One tryptophan stands among the target residues at this site, a broad aromatic face on a helix. Alanine, leucine and serine lie beside it, a phenylalanine comes from a second helix, and the nearby loops mix arginine and lysine with greasy isoleucine and phenylalanine. The target is a YolD-like family protein from Dialister, possibly one domain of it. The binder is a small three-helix protein of 91 residues. Everything here is computed, not measured: the structures are models, and each rise or fall in binding is a prediction model's verdict on the modelled interface.

Target sequence: MNNNRARQFLPFNGLKGYDELLYEAGREKEARREITEDHAWKLSGELQLVERKMPVTVTYYDIDTYRTVTGKVEQIDKIFRVLQVAGRRIYFEDIWEVKVISCGEG

Starting binder: MEKREKRRKKARNIFIRLREEARKAINRSKKASARDLLPLYILVDVAEELLKKYPEEDLPPSIRKEIEEIIKELKKQIKKLRKALKKLKQQ

Co-folded model of the target and the binder:
Amino acid sequence: MNNNRARQFLPFNGLKGYDELLYEAGREKEARREITEDHAWKLSGELQLVERKMPVTVTYYDIDTYRTVTGKVEQIDKIFRVLQVAGRRIYFEDIWEVKVISCGEG
Amino acid sequence: MEKREKRRKKARNIFIRLREEARKAINRSKKASARDLLPLYILVDVAEELLKKYPEEDLPPSIRKEIEEIIKELKKQIKKLRKALKKLKQQ
Repeated sequence: MNNNRARQFLPFNGLKGYDELLYEAGREKEARREITEDHAWKLSGELQLVERKMPVTVTYYDIDTYRTVTGKVEQIDKIFRVLQVAGRRIYFEDIWEVKVISCGEG
Repeated sequence: MEKREKRRKKARNIFIRLREEARKAINRSKKASARDLLPLYILVDVAEELLKKYPEEDLPPSIRKEIEEIIKELKKQIKKLRKALKKLKQQ
């Protein structure tokens, strides 16, 4: 069975049952972390260093929880403020932390 | 001179996109959230890099002046937002 198409997104529709909504509400969820001025400045500096093909680790808010992904930067658009890593499009506004992995670490 | 013309077109496209995104980020920042500082910081860096990367041969003086004005407006909004956030912390 090829499940990857069925899991690329779940379209919102009015047929979703009440029990499914309760199940999703029961999953472990996190509120968005508060960003300080200093955090925003530090994050902007880290994002300025990011370029395509660099290995990075990114922690970002994904729907209802924070996730961390690692991989080479596939695309980055600093004007529209979006980053693609590990097959995921991550908007800068959802990023908590990005770290460029140095070649000497490993 | 096809390489120079290609650079000029790329620089102008970056400028057009920057101008629109800066306008959006400035308008959004009027709601006084620290999260709104991030796009302002990023776009200042983008604009400053644009001026450094493309000399006057690739960006006409009128466009360079517009980019300098965009930088001024972004920095002005950063100062306003930081001042507003400081007041909220003191309350």

In the starting model, the binder's helix 2 carries most of the interface. Its Y41 lies on the target's W41, while its I42 and L38 sit among the target's L43, S44, L47 and F92. From helix 1, the binder's R17 and E21 form salt bridges with the target's D77 and R81. From helix 3, the binder's R82 pairs with the target's E37. This design is the first template.

What happens with three edits at once: A to V at position 34, L to F at position 38 and L to M at position 85? Computed binding goes down sharply, and the template stays. Before the edits, A34 touches the target's T36, L38 rests on L43, S44 and F92, and L85 meets E37. Afterwards the model finds no placement it trusts. Phenylalanine's extra bulk may crowd the site, but the edits come together, so none can be blamed alone.

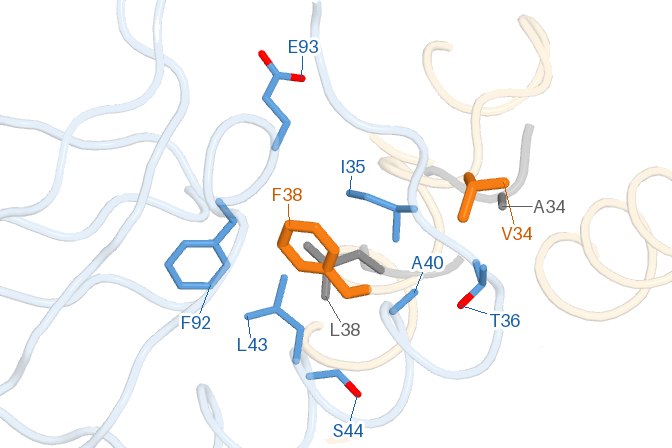
Edits L to F at position 38 and A to V at position 34, with the old side chains gray, the new ones orange and the target's residues, including L43, S44 and F92, blue. Here and below, any dashes link polar atoms that lie close in one sampled model; the description keeps to bonds found in a majority of the models.

What does E to N at position 21, on helix 1, do? It is predicted to impair binding badly, so the template is kept. N21 still rests against the target's I79 and F80, but the salt bridge with the target's R81 is gone, and the binder's I42 loses its touch on R81 too. Asparagine has no charge to offer R81, which is a likely part of the reason.

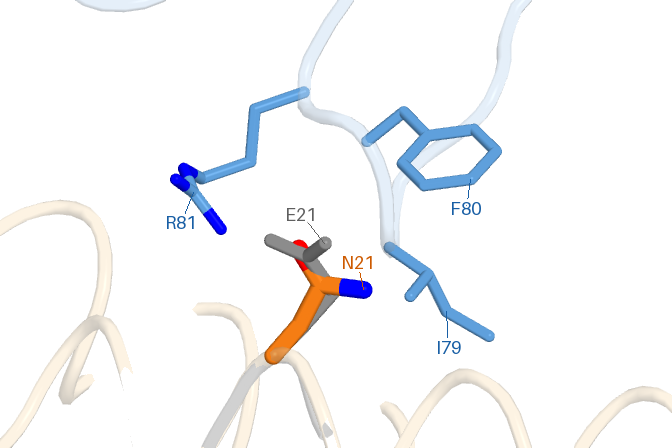
Edit E to N at position 21, near the target's I79, F80 and R81.

And E to M at the same position 21? This edit is also expected to hurt, again by a wide margin, and the template does not change. M21 keeps I79 and F80 but cannot pair with R81. Elsewhere, the binder's R35 drops its hydrogen bond to the backbone of the target's R33, and I42 leaves R81. Greasy length does not seem to replace the lost negative charge.

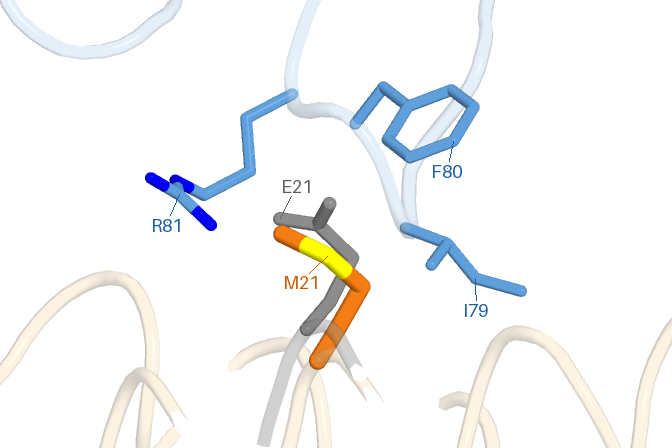
Edit E to M at position 21, near the target's I79, F80 and R81.

What if R becomes I at position 12, R becomes H at position 17 and D becomes G at position 45? Computed binding holds about level, and the template stays. Position 12 has no steady target contact either way. R17 gives up its salt bridge with D77 and its touch on I79, leaving H17 against F80. G45 only grazes Q48, where D45 rested. The binder's R28 gains a salt bridge with the target's E93, which may offset the one lost.

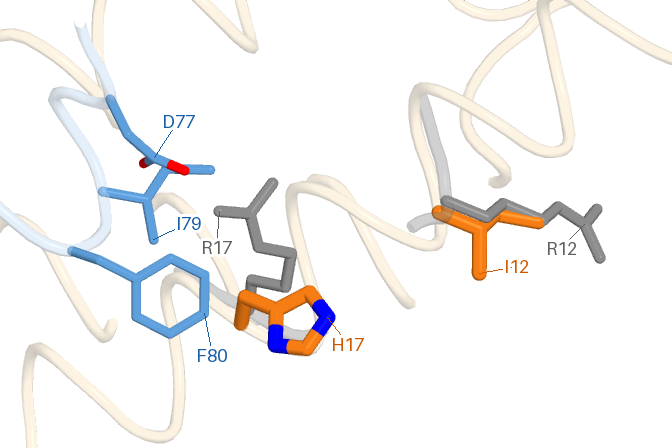
Edits R to H at position 17 and R to I at position 12, with the target's D77, I79 and F80.

What if R to H at position 17 and D to G at position 45 come with E to K at position 73, on helix 3? Computed binding goes up, and this variant becomes the template. H17 and G45 show the same thinner contacts as before, but Y41 gains a hydrogen bond from its own backbone to the target's Q48. Compared with the previous trio, the difference lies in keeping R12, adding K73, or both. Neither residue touches the target, so the contacts do not settle which matters.

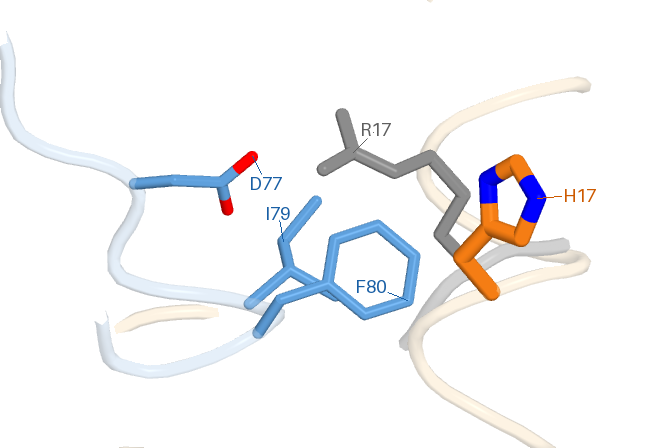
Edit R to H at position 17, with the target's D77, I79 and F80.

What does V to A at position 46, on helix 2, do? It is predicted to improve binding, and the variant becomes the template. V46 rests on the target's K78, while A46 only skims Q48, K78 and I79. In exchange, the binder's L18 and L43 both settle on I79. The smaller side chain may leave room for these greasy neighbours to come closer.

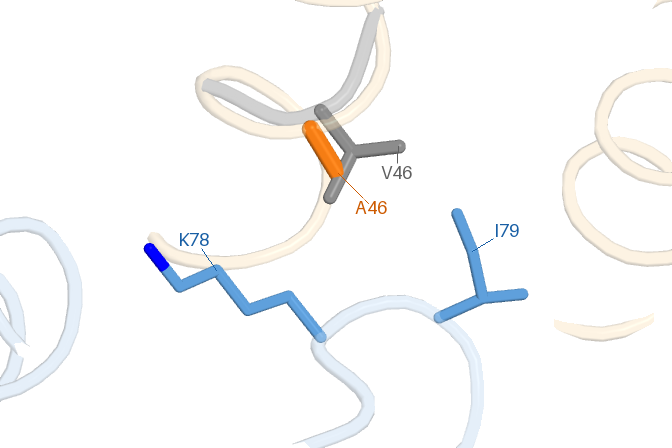
Edit V to A at position 46, with the target's K78 and I79.

What about A to V at position 32, in the loop between helices 1 and 2? The edit is expected to help, and the template now carries V32. Neither side chain has a steady contact with the target, so the contacts leave this gain unexplained.

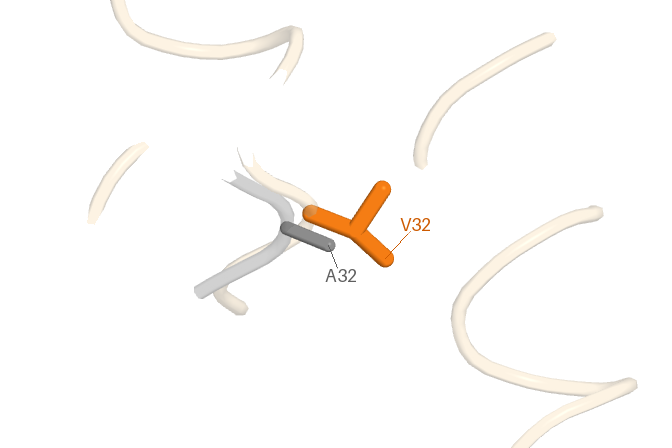
Edit A to V at position 32, with no target residue close enough to be drawn.

What if H becomes W at position 17, R becomes L at position 35 and L becomes A at position 37? Computed binding falls a long way, and the template stays. In the template, H17 lies on F80 and L37 on E37. The R35 side chain hydrogen-bonds to the backbones of R33 and E93 and rests on I35, despite the like charge of nearby R32. The variant has no dependable pose. Leucine cannot make R35's hydrogen bonds, which may contribute, but the trio cannot be untangled.

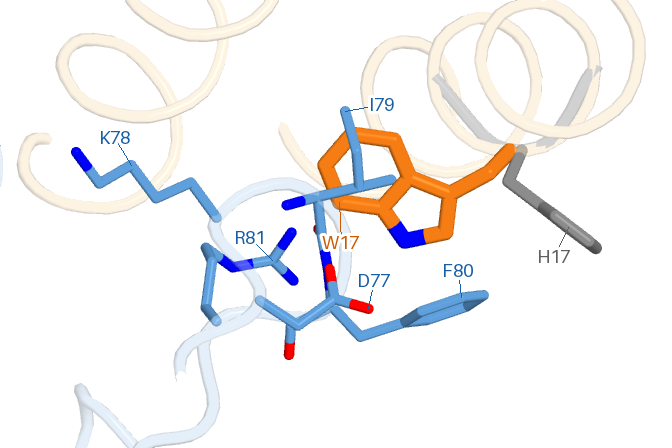
Edit H to W at position 17, with the variant laid onto the earlier design's pose beside the target's D77, K78, I79, F80 and R81.

What does I to H at position 42 do? It is predicted to impair binding severely, and the template is unchanged. H42 still meets the target's S44, L47, R81 and F92 but loses K78. Around it, L38 trades S44 and F92 for A40, and A34 leaves T36. A new salt bridge between the binder's E49 and the target's K78 does not rescue the variant. With only one edit made, the drop belongs to it: polar histidine probably suits the greasy L47 and F92 less well than isoleucine.

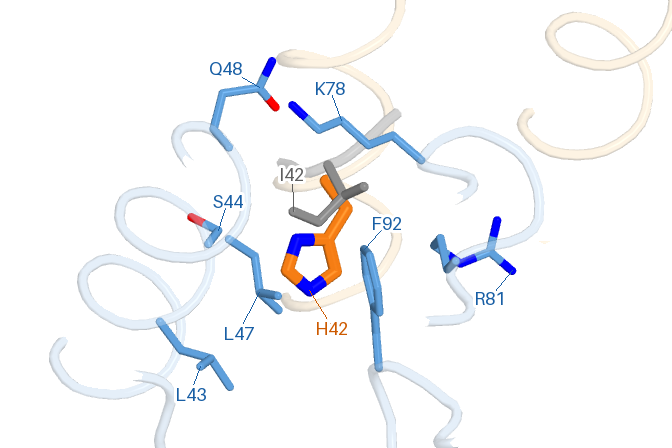
Edit I to H at position 42, among target residues including S44, L47, K78, R81 and F92.

What does A to I at position 34 do? Computed binding barely moves, and the template stays. A34 touches only T36, whereas I34 reaches I35, T36 and E37. The larger side chain fits, yet its added contacts bring no predicted gain.

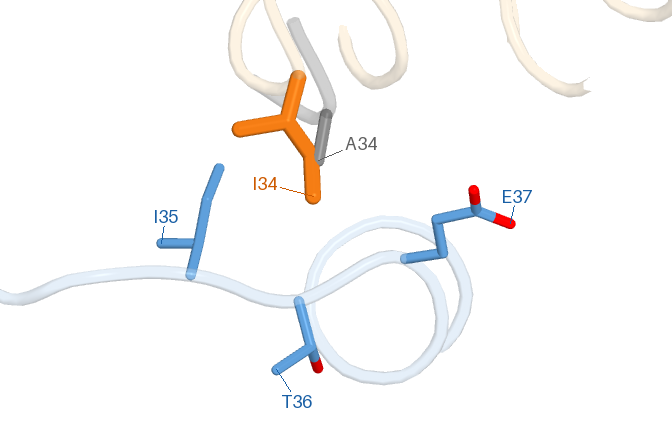
Edit A to I at position 34, with the target's I35, T36 and E37.

What if L becomes I at position 18, L becomes T at position 37 and I becomes Q at position 42? The trio is expected to hurt greatly, and the template holds. I18 only brushes I79, T37 still meets E37, and Q42 keeps R81 and F92 but loses S44, L47 and K78. The binder's E21 also comes away from I79 and F80. Polar glutamine may be a poor substitute for isoleucine here, though the edits are not separated.

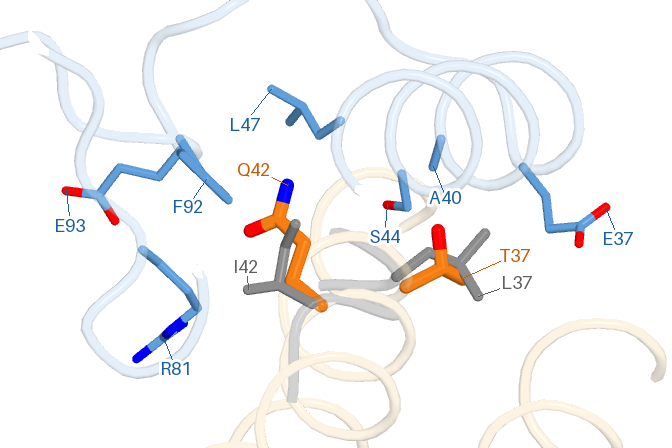
Edits I to Q at position 42 and L to T at position 37, with the old binder laid onto the new pose near target residues including E37, S44, L47 and F92.

What does R to K at position 8 do? Computed binding stays about where it was, and so does the template. Both side chains are positively charged and neither has a steady target contact, so little change is unsurprising.

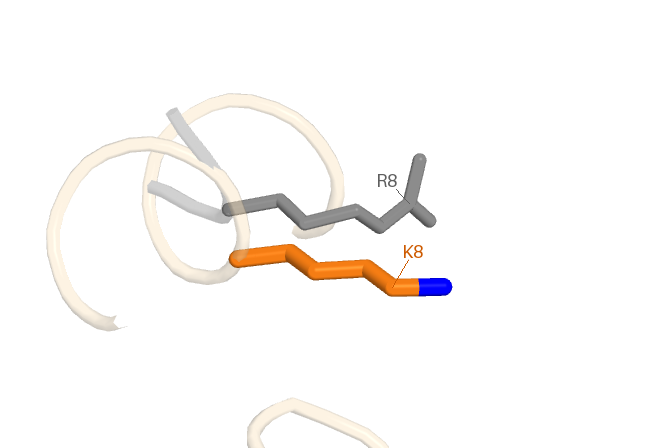
Edit R to K at position 8, with no target residue close enough to be drawn.

What about K to N at position 53, on helix 2? Again there is no real change in computed binding, and the template remains. A positive charge disappears, but at a place with no steady target contact before or after.

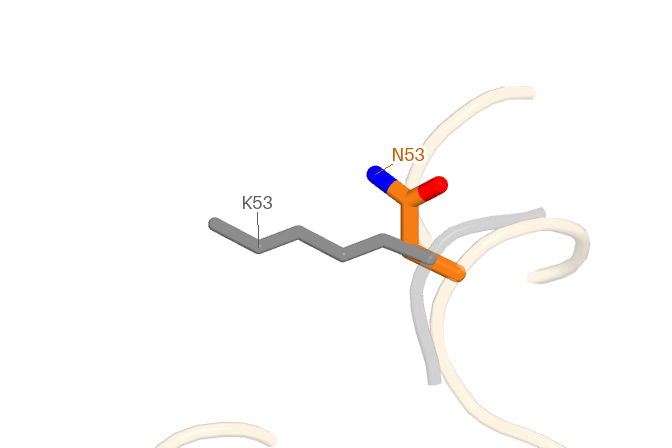
Edit K to N at position 53, with no target residue close enough to be drawn.

What does L to V at position 38 do? Predicted binding is about even with the template, which is retained. L38 rests on L43, S44 and F92, while V38 meets A40 instead. The binder's L37 also reaches A40, A34 gains I35, and Y41 gives up A40. Valine is smaller but still greasy, and the neighbours' new contacts may make up the difference.

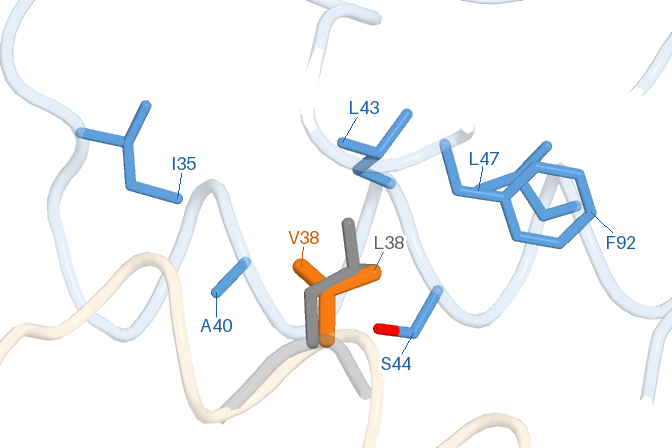
Edit L to V at position 38, with target residues including A40, L43, S44 and F92.

What if I becomes R at position 14, E becomes R at position 21 and L becomes I at position 38? Computed binding is nearly unchanged, and the template stays. R14 keeps I79 and adds a salt bridge with D77. R21 still rests on I79 and F80 but loses the pairing with R81. I38 moves to I35 and A40. The new charge pair at D77 may offset the lost one, so this result does not show that arginine alone would suit position 21.

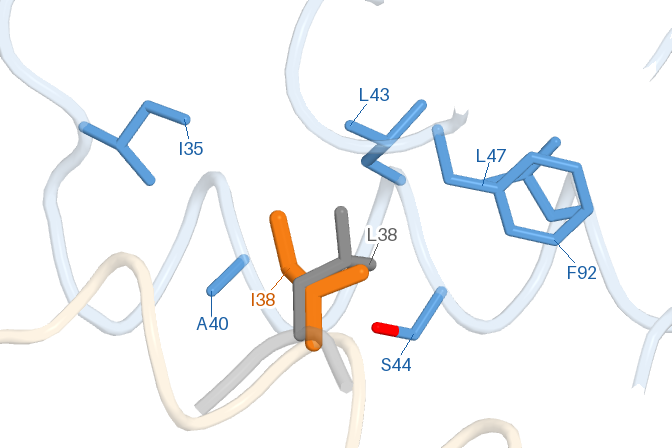
Edit L to I at position 38, with target residues including I35, A40, L43 and F92.

What if H becomes G at position 17, L becomes V at position 37 and L becomes E at position 38? Computed binding drops heavily, and the template is kept. The whole binder shifts. G17 and V37 have no steady target contact, and E38 leaves L43, S44 and F92 for a salt bridge with the target's R5. E21 loses its salt bridge with R81 as well. A charged side chain is probably a poor match for the greasy patch that L38 covers, though the other edits may share in the loss.

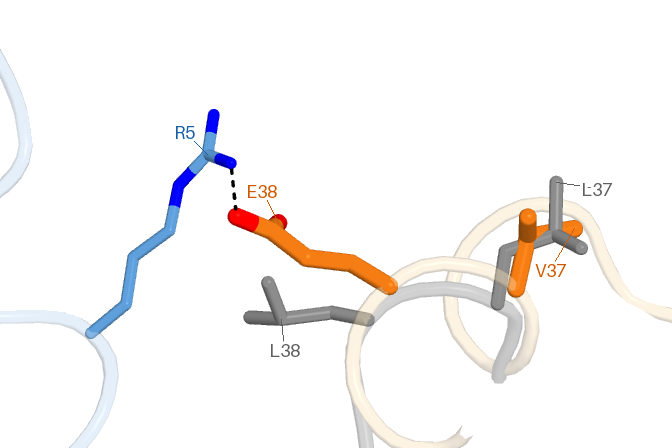
Edits L to E at position 38 and L to V at position 37, with the old binder laid onto the new pose and the target's R5 drawn.

What does K to E at position 86, on helix 3, do? The edit leaves computed binding roughly level, and the template stays. K86 merely grazes the target's E37, and E86 has no steady contact. So slight a touch probably contributes little, even between opposite charges.

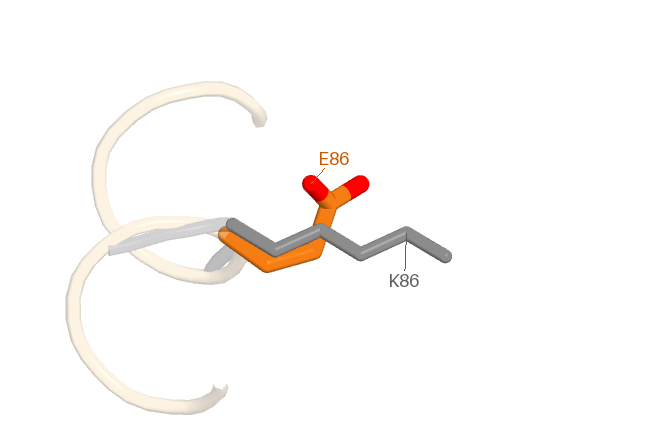
Edit K to E at position 86, with no target residue close enough to be drawn.

What if I becomes D at position 14, H becomes K at position 17 and I becomes T at position 42? Predicted binding comes out about equal, and the template does not change. D14 still touches I79. K17 gains a salt bridge with D77 and contact with I79 while keeping F80. T42 holds S44 and F92 but loses L47, K78 and R81. The new charge pair may compensate for the thinner packing at position 42.

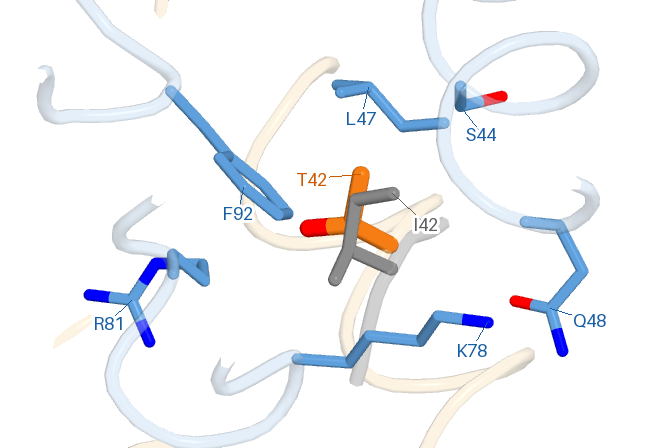
Edit I to T at position 42, with target residues including S44, L47, K78, R81 and F92.

What if L becomes P at position 18, I becomes V at position 42 and L becomes V at position 43? The trio is predicted to impair binding strongly, and the template stands. In the template, L18 and L43 rest on I79, and I42 spans S44, L47, K78, R81 and F92. The variant yields no pose worth reading. Proline tends to disrupt helices, so it is a natural suspect, but the trio does not isolate it.

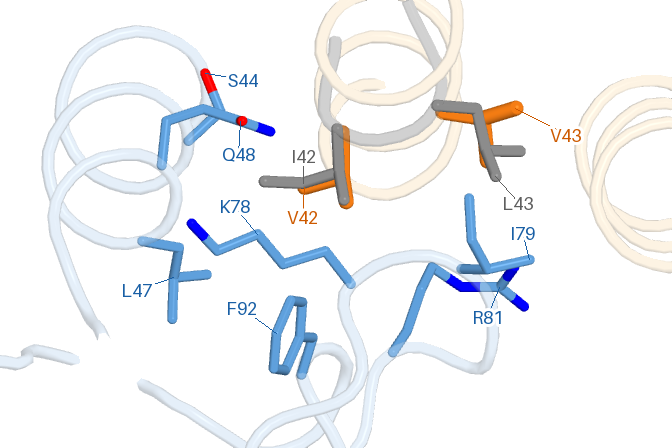
Edits I to V at position 42 and L to V at position 43, with target residues including S44, L47, I79 and F92.

The best design is therefore the template carrying H17, V32, G45, A46 and K73, and its computed binding is far above that of the starting design.

Final binder: MEKREKRRKKARNIFIHLREEARKAINRSKKVSARDLLPLYILVGAAEELLKKYPEEDLPPSIRKEIEEIIKKLKKQIKKLRKALKKLKQQ

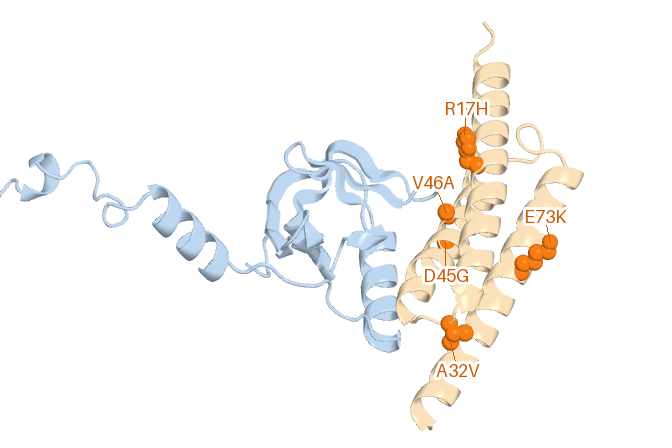
The whole final complex, with the target pale blue, the binder pale orange and the side chains that differ from the start shown as orange spheres.

What does this target want from a binder? The predictions favor a greasy helix 2 set against the target's helix, with charges placed around it. Position 42 carries much of the interface and favors isoleucine: histidine alone costs a great deal, while threonine holds level only alongside other edits. Position 38 accepts leucine or valine, and isoleucine in company; phenylalanine and glutamate appear only in groups that fail.

Position 21 favors glutamate, facing the target's R81. Asparagine and methionine each hurt on their own, and arginine holds level only with other edits present. Position 34 can be alanine or isoleucine. Position 46 favors small alanine over valine, and position 32 favors valine for reasons the contacts do not show.

Other lessons are less certain. Histidine at 17 and glycine at 45 belong to a group that helps, but their separate shares are unknown. Replacing L37 always coincides with a large loss, though never alone, so keeping it is the cautious choice. The same caution covers R35, with its hydrogen bonds to the target's backbone. Y41 on the target's W41 and R82 paired with E37 are never changed, so their worth is untested.

What should be avoided? The predictions warn most clearly against a polar ring at position 42 and against losing the negative charge at 21 with nothing to compensate. Proline within helix 1 and a charge at 38 also look risky. Edits at positions 8, 53 and 86, with little or no target contact, change almost nothing.